# Side-chain changes in an antibody Fv against a Halobacillus DUF2187 domain-containing protein

The target, a DUF2187 domain-containing protein from Halobacillus (residues unprefixed): MDMFRTGDRIEVFSAGRSIGTGVFIQFSSDNEDLNLHNDFLLWVEDKDQSAHMTDMSSINIRKIT

The starting Fv (heavy chain H: and light chain L:, each numbered sequentially): VH: QVQLVQSGAEVKKPGSSVKVSCKASGGKFILYAIHWVRQAPGQGLEWMGEIILVFSITDYNQRFKGRVTITADESTSTAYMELSSLRSEDTAVYYCARLDILKGLYGLDIWGQGTLVTVSS VL: DIVMTQTPLSLSVTPGQPASISCRSSQSVVDSDGIRDLHWYLQKPGQSPQLLIYEGSNRFSGVPDRFSGSGSGTDFTLKISRVEAEDVGVYYCMQNLKSPATFGQGTKLEIK

This is the structural model for those sequences.
């Protein structure tokens, strides 16, 4: 299992297809202020340089350079 | 050109609180992590904490035992650091500094001018 | 906390001569991807710190090439190939891998 840290460059995939690249911020399960039933990826996408919350159940992520 | 401009010097009594502001100009503030670093007279640098703006994620140096609160107001591009229950040993220059999370540098590339906070009875 | 130890704490250098500053951390400051989360700052007299070197060895924009950084793991070095009068100040190393971020004690560089 890869360890992710805030600032890591990542690529996000849905059904084997890349949906974007950007910067890892946090998993919602690690955020004490969020009380969500599902785990979400908190990230900034390069294309729009804005915050996204994406349900982990529908995606895979990997580190890139 | 990105700049961080801090509020002016303050003189405080022990037991009170201080709130220092750090206004960013230029760049895209939401993409910053704003760090707070202090320097007591004649001493080195001490990290106090940070806020990552995109989800308002804070992280604090536990040696301050909950006395520090870091907040931000995106509409004014301003970060704030509040230190409560002030003691004389809190006399220091307080700096804000930024990290642009899209640059992936992990180094603090822009610093504010510093704010002297003097705590005296 | 990761303790950052700088040596020497003070350095007096004749202009044009080299200088070398060591920074040792109590545990590795290299992340799982091999990125060295070790940075060098210069604080000139009466000024805010300024970034010199990031991620162990990368010169920040506008920093003269007489400054270089090296090292990995727990042992890092900042070198100035030919010290100039404008290099006077206090040099700090910093790790930002593990909370809390920590700085070395500083190395004061003076011109002799």
């Amino acid at each position: 299992m890869d360890m992710f840290r805030t600032g890591d460059r990542i690529e996000v995939f849905s059904a084997g297809r890349s949906i974007g690249t950007g910067v890892f911020i946090q998993f919602s399960s690690d955020n004490e202020d969020l009380n969500l039933h599902n785990d979400f990826l908190l990230w900034v996408e390069d294309k729009d340089q804005s915050a996204h919350m994406t349900d982990m159940s529908s995606i895979n992520i990997r580190k890139i350079t | 050109q990105v700049q961080l401009v801090q509020s002016g010097a303050e003189v405080k009594k022990p037991g009170s609180s201080v709130k220092v502001s750090c206004k960013a100009s230029g760049g895209k503030f939401i993409l910053y992590a704003i760090h707070w670093v202090r320097q007591a007279p004649g001493q080195g640098l001490e990290w106090m904490g940070e806020i990552i703006l995109v989800f308002s994620i804070t992280d604090y140096n536990q040696r301050f035992k909950g006395r520090v609160t870091i907040t931000a107001d995106e509409s004014t591009s301003t970060a704030y650091m509040e230190l409560s229950s002030l003691r004389s040993e809190d006399t220091a220059v307080y700096y804000c500094a930024r990290l642009d999370i899209l640059k992936g540098l992990y180094g603090l590339d822009i610093w504010g001018q510093g704010t002297l906070v003097t705590v005296s009875s | 906390d990761i303790v950052m130890t700088q040596t020497p704490l003070s350095l007096s250098v004749t202009p044009g001569q080299p200088a070398s500053i060591s920074c040792r951390s109590s545990q590795s400051v290299v992340d799982s991807d091999g990125i060295r989360d070790l940075h060098w700052y210069l604080q000139k007299p009466g000024q805010s710190p300024q970034l010199l070197i990031y991620e162990g060895s990368n010169r920040f924009s506008g920093v003269p090439d007489r400054f270089s950084g090296s090292g990995s793991g727990t042992d890092f070095t900042l070198k100035i190939s030919r010290v100039e009068a404008e290099d006077v100040g206090v040099y700090y190393c910093m790790q930002n891998l593990k909370s809390p971020a920590t700085f070395g004690q500083g190395t004061k560089l003076e011109i002799k």

All structures and binding outcomes here were predicted by computation, and none was measured.

## Round 1

The first variant had lysine in place of L:Asp33 and glutamate in place of L:Asp37. The aspartates had formed salt bridges with the target's Lys63 and Arg5, respectively. Predicted affinity was far lower, and the starting design remained the incumbent. No reliable complex emerged. Lysine facing Lys63 probably turned attraction into repulsion, though the longer glutamate may also have hurt.

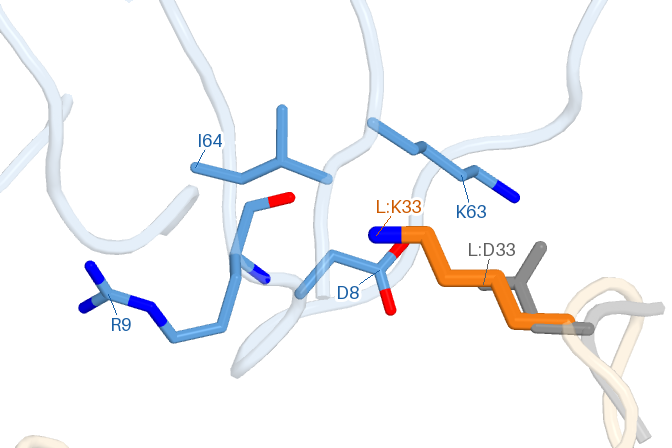
Lysine (orange) in place of L:Asp33 (gray), overlaid on the earlier pose, with target Asp8 and Lys63 (blue). These views use one predicted model apiece and draw its polar contacts as dashes; only those that persist from model to model count as bonds in the text.

## Round 2

Threonine went in place of H:Leu102, which had rested against Val23 and Gln49, and arginine in place of H:Tyr106, which had touched Arg5 and Gly7. The modelled interaction got stronger, and this variant became the incumbent. Threonine kept the Val23 contact, while arginine formed a salt bridge with Asp8 and a hydrogen bond to the Thr6 backbone. These bonds plausibly outweighed repulsion from neighbouring Arg5, although neither change was tested alone.

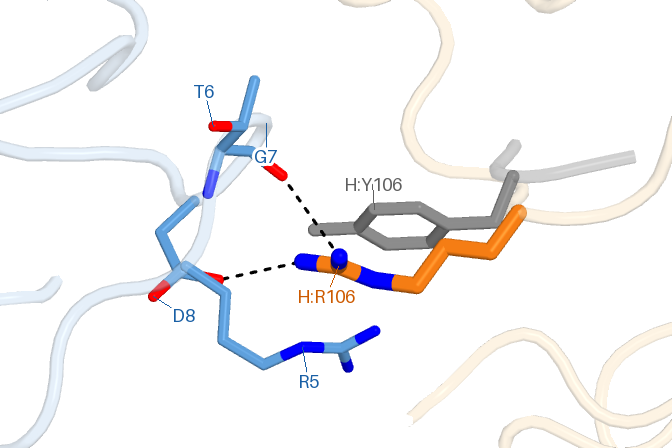
Arginine in place of H:Tyr106, with target Arg5, Thr6 and Asp8.

## Round 3

This round put tryptophan in place of H:Thr102, leucine in place of L:Val29 and asparagine in place of L:Asp33. The threonine had touched Val23, the aspartate Lys63, and the valine nothing consistently. The variant was predicted to bind more weakly. Tryptophan additionally reached Val44, Asp46 and Gln49, and asparagine hydrogen-bonded to Asp8 and Lys63. However, the Lys63 salt bridge disappeared and H:Phe55 left Met53, losses that may have outweighed the broader contact.

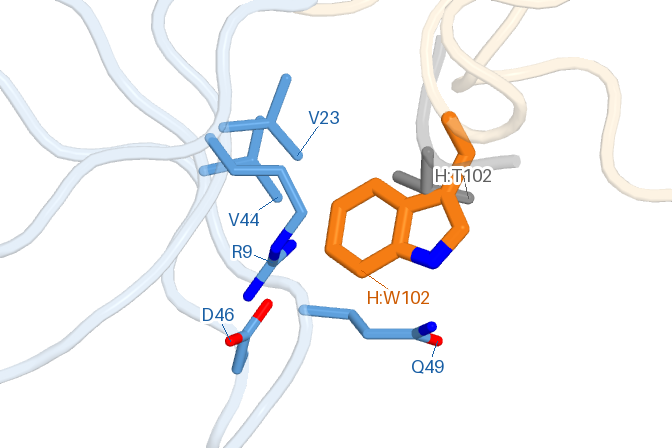
Tryptophan in place of H:Thr102, with target Val23, Val44, Asp46 and Gln49.

## Round 4

Arginine was tried in place of H:Lys28, tyrosine in place of H:Phe55 and isoleucine in place of L:Leu97. The lysine had hydrogen-bonded to the Gln49 backbone, the phenylalanine had sat among Ile25, Leu42, Ala51 and Met53, and the leucine had touched Arg5. Predicted affinity fell sharply, and no dependable binding mode was found. Tyrosine's hydroxyl may have been costly to bury in that nonpolar patch.

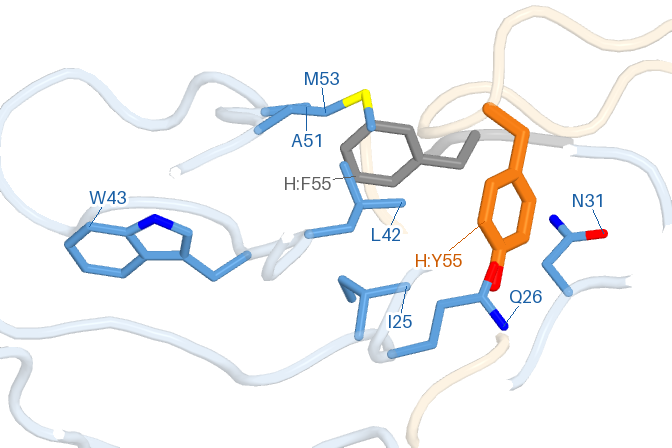
Tyrosine in place of H:Phe55, with target Ile25, Leu42, Ala51 and Met53.

## Round 5

Next came threonine in place of H:Lys28, the partner of the Gln49 backbone, and asparagine in place of H:Ile52, which had leaned on Thr6. The modelled interaction got much weaker, and the Fv could not be placed with confidence. Threonine was perhaps too short to reach Gln49, and asparagine too polar to reproduce isoleucine's packing.

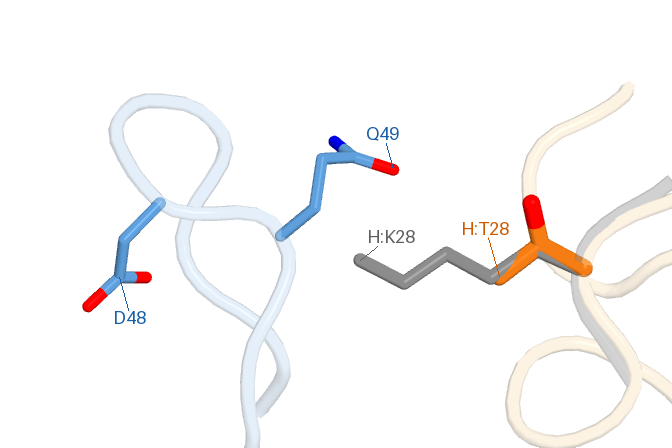
Threonine in place of H:Lys28, overlaid on the earlier pose, with target Asp48 and Gln49.

## Round 6

The changes were lysine in place of H:Ile52 and tryptophan in place of L:Leu97, residues that had contacted Thr6 and Arg5, respectively. Binding was predicted to be far weaker. Both replacements kept those contacts, but H:Arg106 lost its hydrogen bond to Thr6 and L:Asp31 its salt bridge with Arg5. The added charge and bulk seemingly disturbed neighbouring polar interactions.

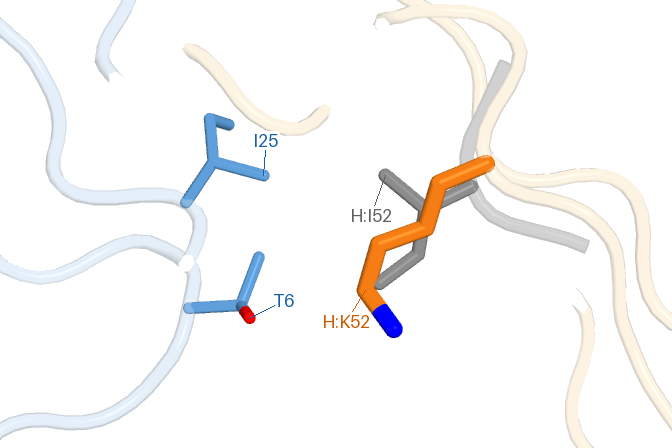
Lysine in place of H:Ile52, with target Thr6 and Ile25.

## Round 7

This variant carried leucine in place of H:Lys28, tryptophan in place of H:Thr102 and glycine in place of L:Ala101. The lysine had bonded to Gln49 and the threonine had met Val23, while the alanine had no lasting contact. Predicted affinity was much lower, with no convincing complex. Leucine's side chain cannot donate a hydrogen bond, and glycine may have loosened its loop.

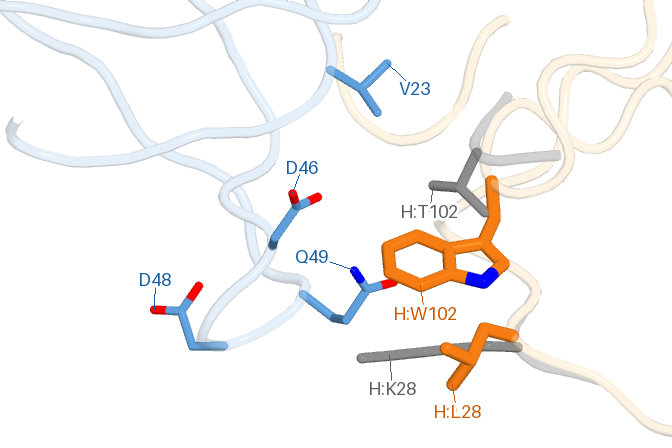
Tryptophan in place of H:Thr102 and leucine in place of H:Lys28, overlaid on the earlier pose, with target Val23 and Gln49.

## Round 8

Tryptophan in place of H:Tyr32, which had no regular target partner, accompanied tyrosine in place of H:Arg106 and asparagine in place of L:Asp33. The arginine had paired with Asp8 and the aspartate with Lys63. The modelled interaction got weaker. Neither new aromatic residue steadily touched the target, asparagine hydrogen-bonded to Asp8 and Lys63, and H:Ile52 left Thr6. Giving up the salt bridges was the likely cost.

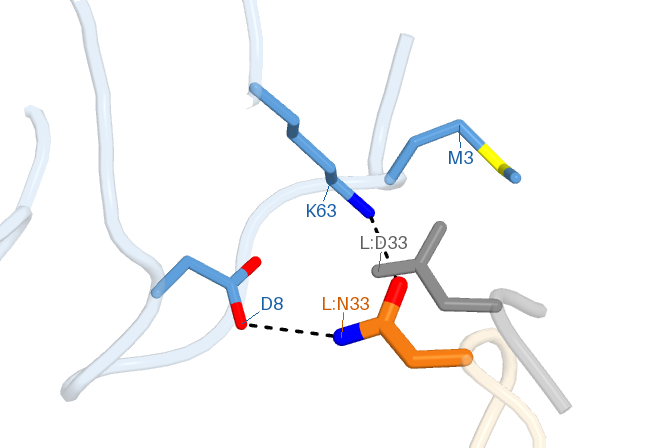
Asparagine in place of L:Asp33, with target Asp8 and Lys63.

## Round 9

Glutamate went in place of H:Thr102, tyrosine in place of H:Arg106 and glycine in place of L:Ala101. The threonine had touched Val23, the arginine Arg5, Thr6 and Asp8, and the alanine nothing steadily. The variant was predicted to bind much more weakly. Glutamate only grazed Gln49, and tyrosine lay against Arg5. Although H:Ile101 gained contact with Thr6, H:Lys28 and L:Asn96 lost their hydrogen bonds. A carboxylate probably suited nonpolar Val23 poorly, compounding the loss of the Asp8 pairing.

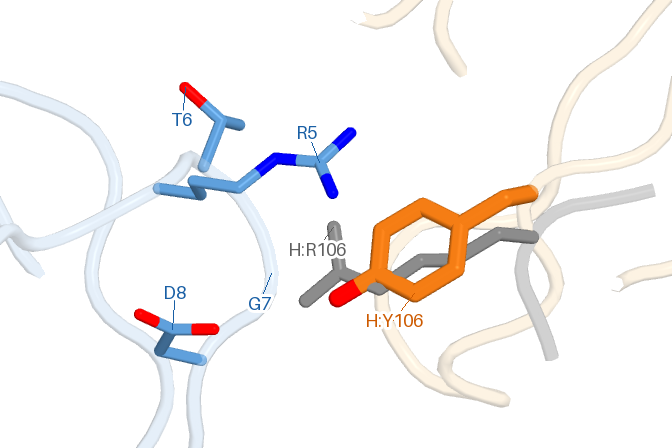
Tyrosine in place of H:Arg106, with target Arg5, Thr6 and Asp8.

## Round 10

Valine was tried in place of H:Ile101, and histidine in place of L:Asn96. The isoleucine had brushed Gly7, Val23, Ile25 and Val44, and the asparagine's backbone had hydrogen-bonded to Arg5. Predicted affinity was higher, and both changes entered the incumbent. Valine settled against Ile25, whereas histidine scarcely met Arg5. The smaller branched side chain may have fitted better, but its contribution was not isolated.

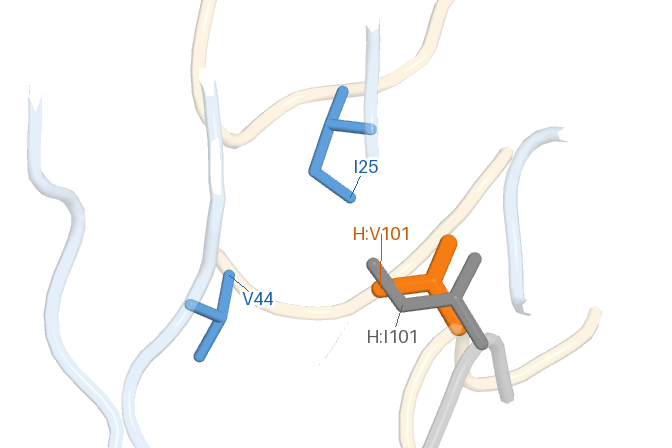
Valine in place of H:Ile101, with target Ile25 and Val44.

## Round 11

This round combined leucine in place of H:Lys28, still bonded to the Gln49 backbone, with tyrosine in place of H:Thr102, beside Val23. The modelled interaction got far weaker, and its geometry was uncertain. As in round 7, either the lost hydrogen-bond donor or the bulky ring could have been responsible.

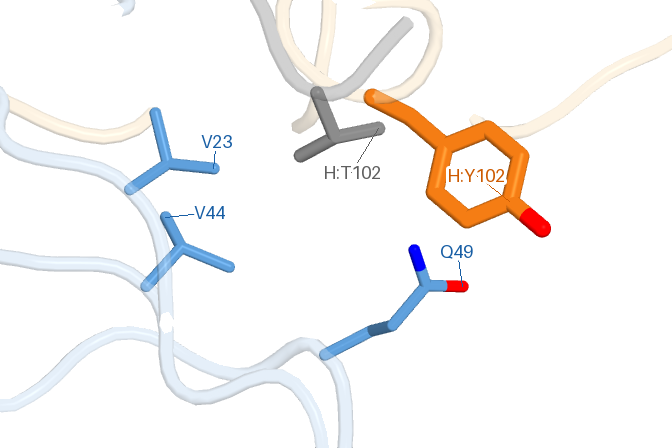
Tyrosine in place of H:Thr102, overlaid on the earlier pose, with target Val23, Val44 and Gln49.

## Round 12

The variant had leucine in place of H:Phe55, serine in place of H:Val101 and tyrosine in place of L:Asp37. Both heavy-chain residues had covered the nonpolar surface around Ile25, and the aspartate had paired with Arg5. Much weaker binding was predicted, without a trustworthy pose. Reduced hydrophobic surface and a missing charge partner for Arg5 were both plausible causes.

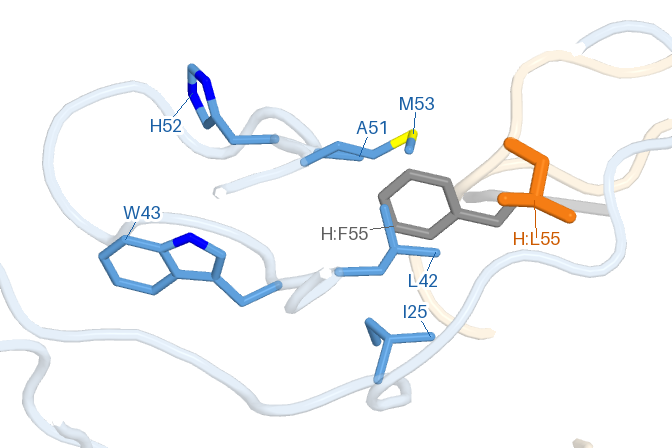
Leucine in place of H:Phe55, with target Ile25, Leu42, Ala51 and Met53.

## Round 13

Threonine in place of H:Ile52, which had touched Thr6, came with glutamate in place of L:Asp37, a partner of Arg5. Predicted affinity dropped steeply. Threonine merely skimmed Ile25, while glutamate lay against Arg5 and preserved the salt bridge. Lost packing on Thr6 may have mattered, or the longer acid may have held its bridge in a less favorable geometry.

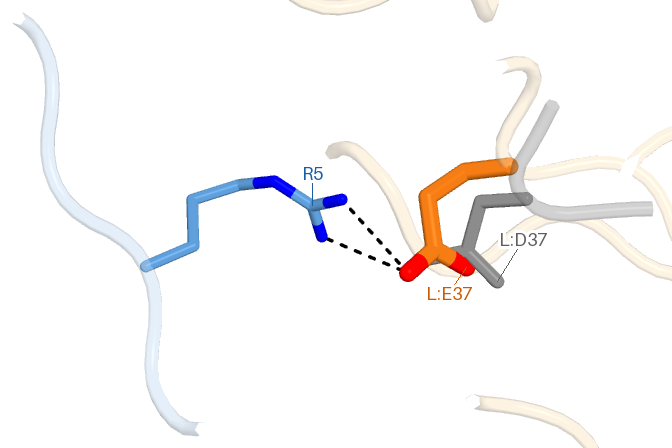
Glutamate in place of L:Asp37, with target Arg5.

## Round 14

Tryptophan went in place of both L:Asp31 and L:Asp33, which had formed salt bridges with Arg5 and Lys63, respectively, while lying near Asp8. The Fv was predicted to bind far more weakly and found no well-defined position. Any relief of repulsion from Asp8 was apparently small beside the cost of trading ion pairs for large neutral rings.

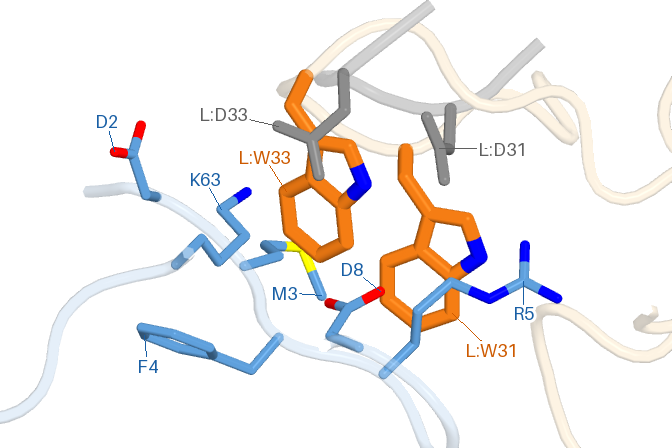
Tryptophans in place of L:Asp31 and L:Asp33, with target Arg5, Asp8 and Lys63.

## Round 15

Methionine was put in place of H:Lys28, the donor to the Gln49 backbone, and aspartate in place of H:Val101, which had rested on Ile25. The modelled interaction became much weaker, leaving no credible structure to inspect. Methionine could not supply lysine's hydrogen bond, and stripping water from a carboxylate beside Ile25 was probably expensive.

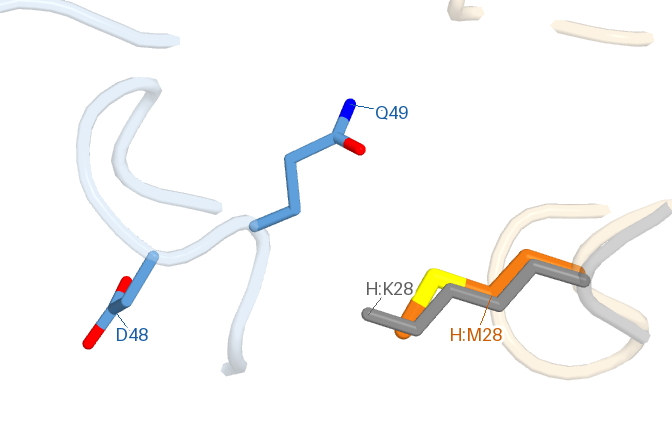
Methionine in place of H:Lys28, overlaid on the earlier pose, with target Asp48 and Gln49.

## Round 16

This round brought tryptophan in place of H:Tyr32 and isoleucine in place of both H:Leu105 and L:Ser32. Neither heavy-chain residue had a persistent contact, and the serine had grazed Met1, Met3 and Lys63. The variant was predicted to bind more tightly and became the incumbent. Of the new residues, only L:Ile32 met the target, and lightly. Elsewhere, H:Leu31 gained packing against Gln49 and H:Arg106 lost its packing against Arg5. These contacts did not clearly explain the gain.

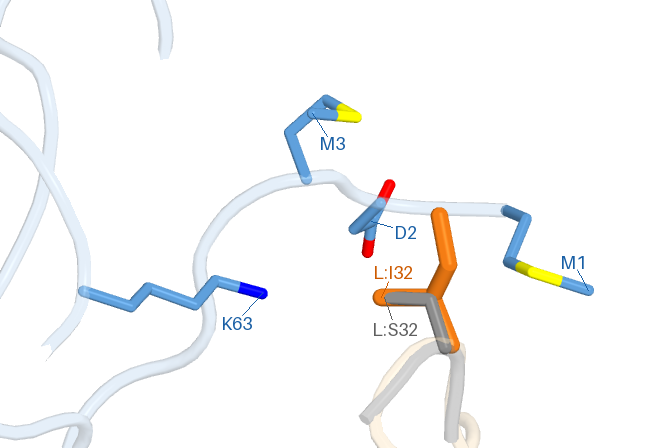
Isoleucine in place of L:Ser32, with target Met1, Asp2, Met3 and Lys63.

## Round 17

The changes were methionine in place of H:Leu31, which had lain against Val44 and Gln49, and arginine in place of L:Ile32, which had brushed Met1, Asp2, Met3 and Lys63. Predicted affinity was far lower. Methionine kept only Val44, the new arginine contacted Met3, and H:Arg106 regained packing against Arg5. Losing Gln49, or adding positive charge near Lys63, may have contributed.

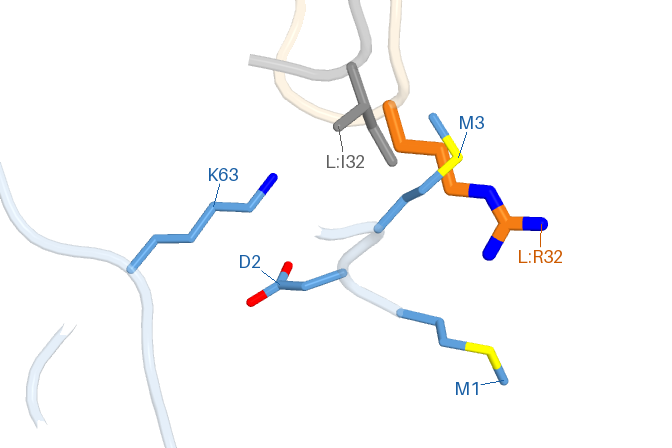
Arginine in place of L:Ile32, with target Met3 and Lys63.

## Round 18

Isoleucine went in place of H:Phe55, which had spanned Ile25, Leu42, Ala51 and Met53, and tyrosine in place of H:Val101, also against Ile25. The modelled interaction got much weaker, and no reliable arrangement emerged. The patch presumably required matching shape as well as hydrophobicity, with the ring and the branched side chain each in its own place.

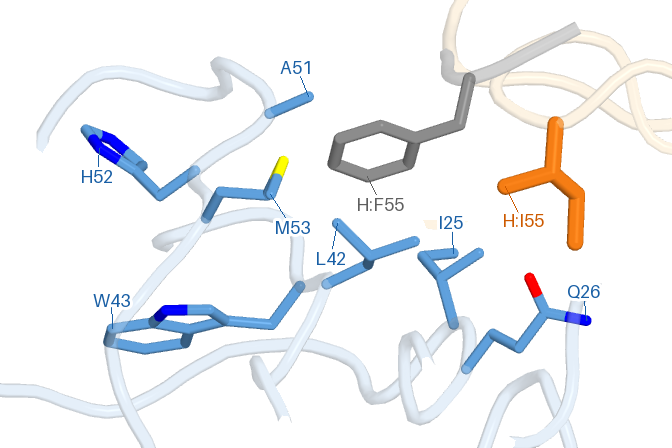
Isoleucine in place of H:Phe55, with target Ile25, Leu42, Ala51 and Met53.

## The final design and the target's preferences

The best design overall was the incumbent from round 16: VH: QVQLVQSGAEVKKPGSSVKVSCKASGGKFILWAIHWVRQAPGQGLEWMGEIILVFSITDYNQRFKGRVTITADESTSTAYMELSSLRSEDTAVYYCARLDVTKGIRGLDIWGQGTLVTVSS VL: DIVMTQTPLSLSVTPGQPASISCRSSQSVVDIDGIRDLHWYLQKPGQSPQLLIYEGSNRFSGVPDRFSGSGSGTDFTLKISRVEAEDVGVYYCMQHLKSPATFGQGTKLEIK

It carried H:Trp32, H:Val101, H:Thr102, H:Ile105, H:Arg106, L:Ile32 and L:His96. Its predicted affinity was far higher than that of the starting Fv, and its interface was modelled with moderate confidence.

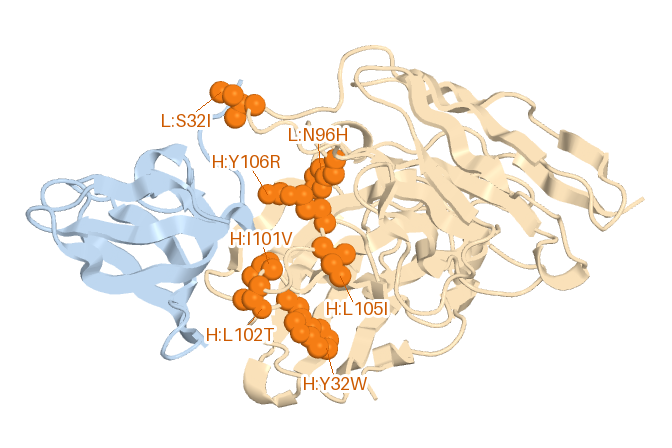
The final complex, with the target pale blue, the binder pale orange and side chains that differ from the start as orange spheres.

Because changes always came in groups, preferences at single positions remain inferences. On the target's nonpolar surface, the predictions favored H:Phe55 against Ile25, Leu42, Ala51 and Met53, supported by H:Val54 and H:Leu31 at Val44. Compact branched residues completed the cover, with H:Val101 on Ile25 and H:Thr102 on Val23. On the charged surface, they favored complementary partners: H:Arg106 for Asp8 and the Thr6 backbone, L:Asp31 and L:Asp37 for Arg5, and L:Asp33 for Lys63. L:Leu97 added packing against Arg5.

The predictions disfavored removing or reversing those charges, replacing H:Phe55, and putting aromatic or acidic residues at H:101 or H:102. They also favored keeping H:Lys28 and H:Ile52. Neither was among the final design's steady contacts, yet every variant that changed either was predicted to bind far more weakly.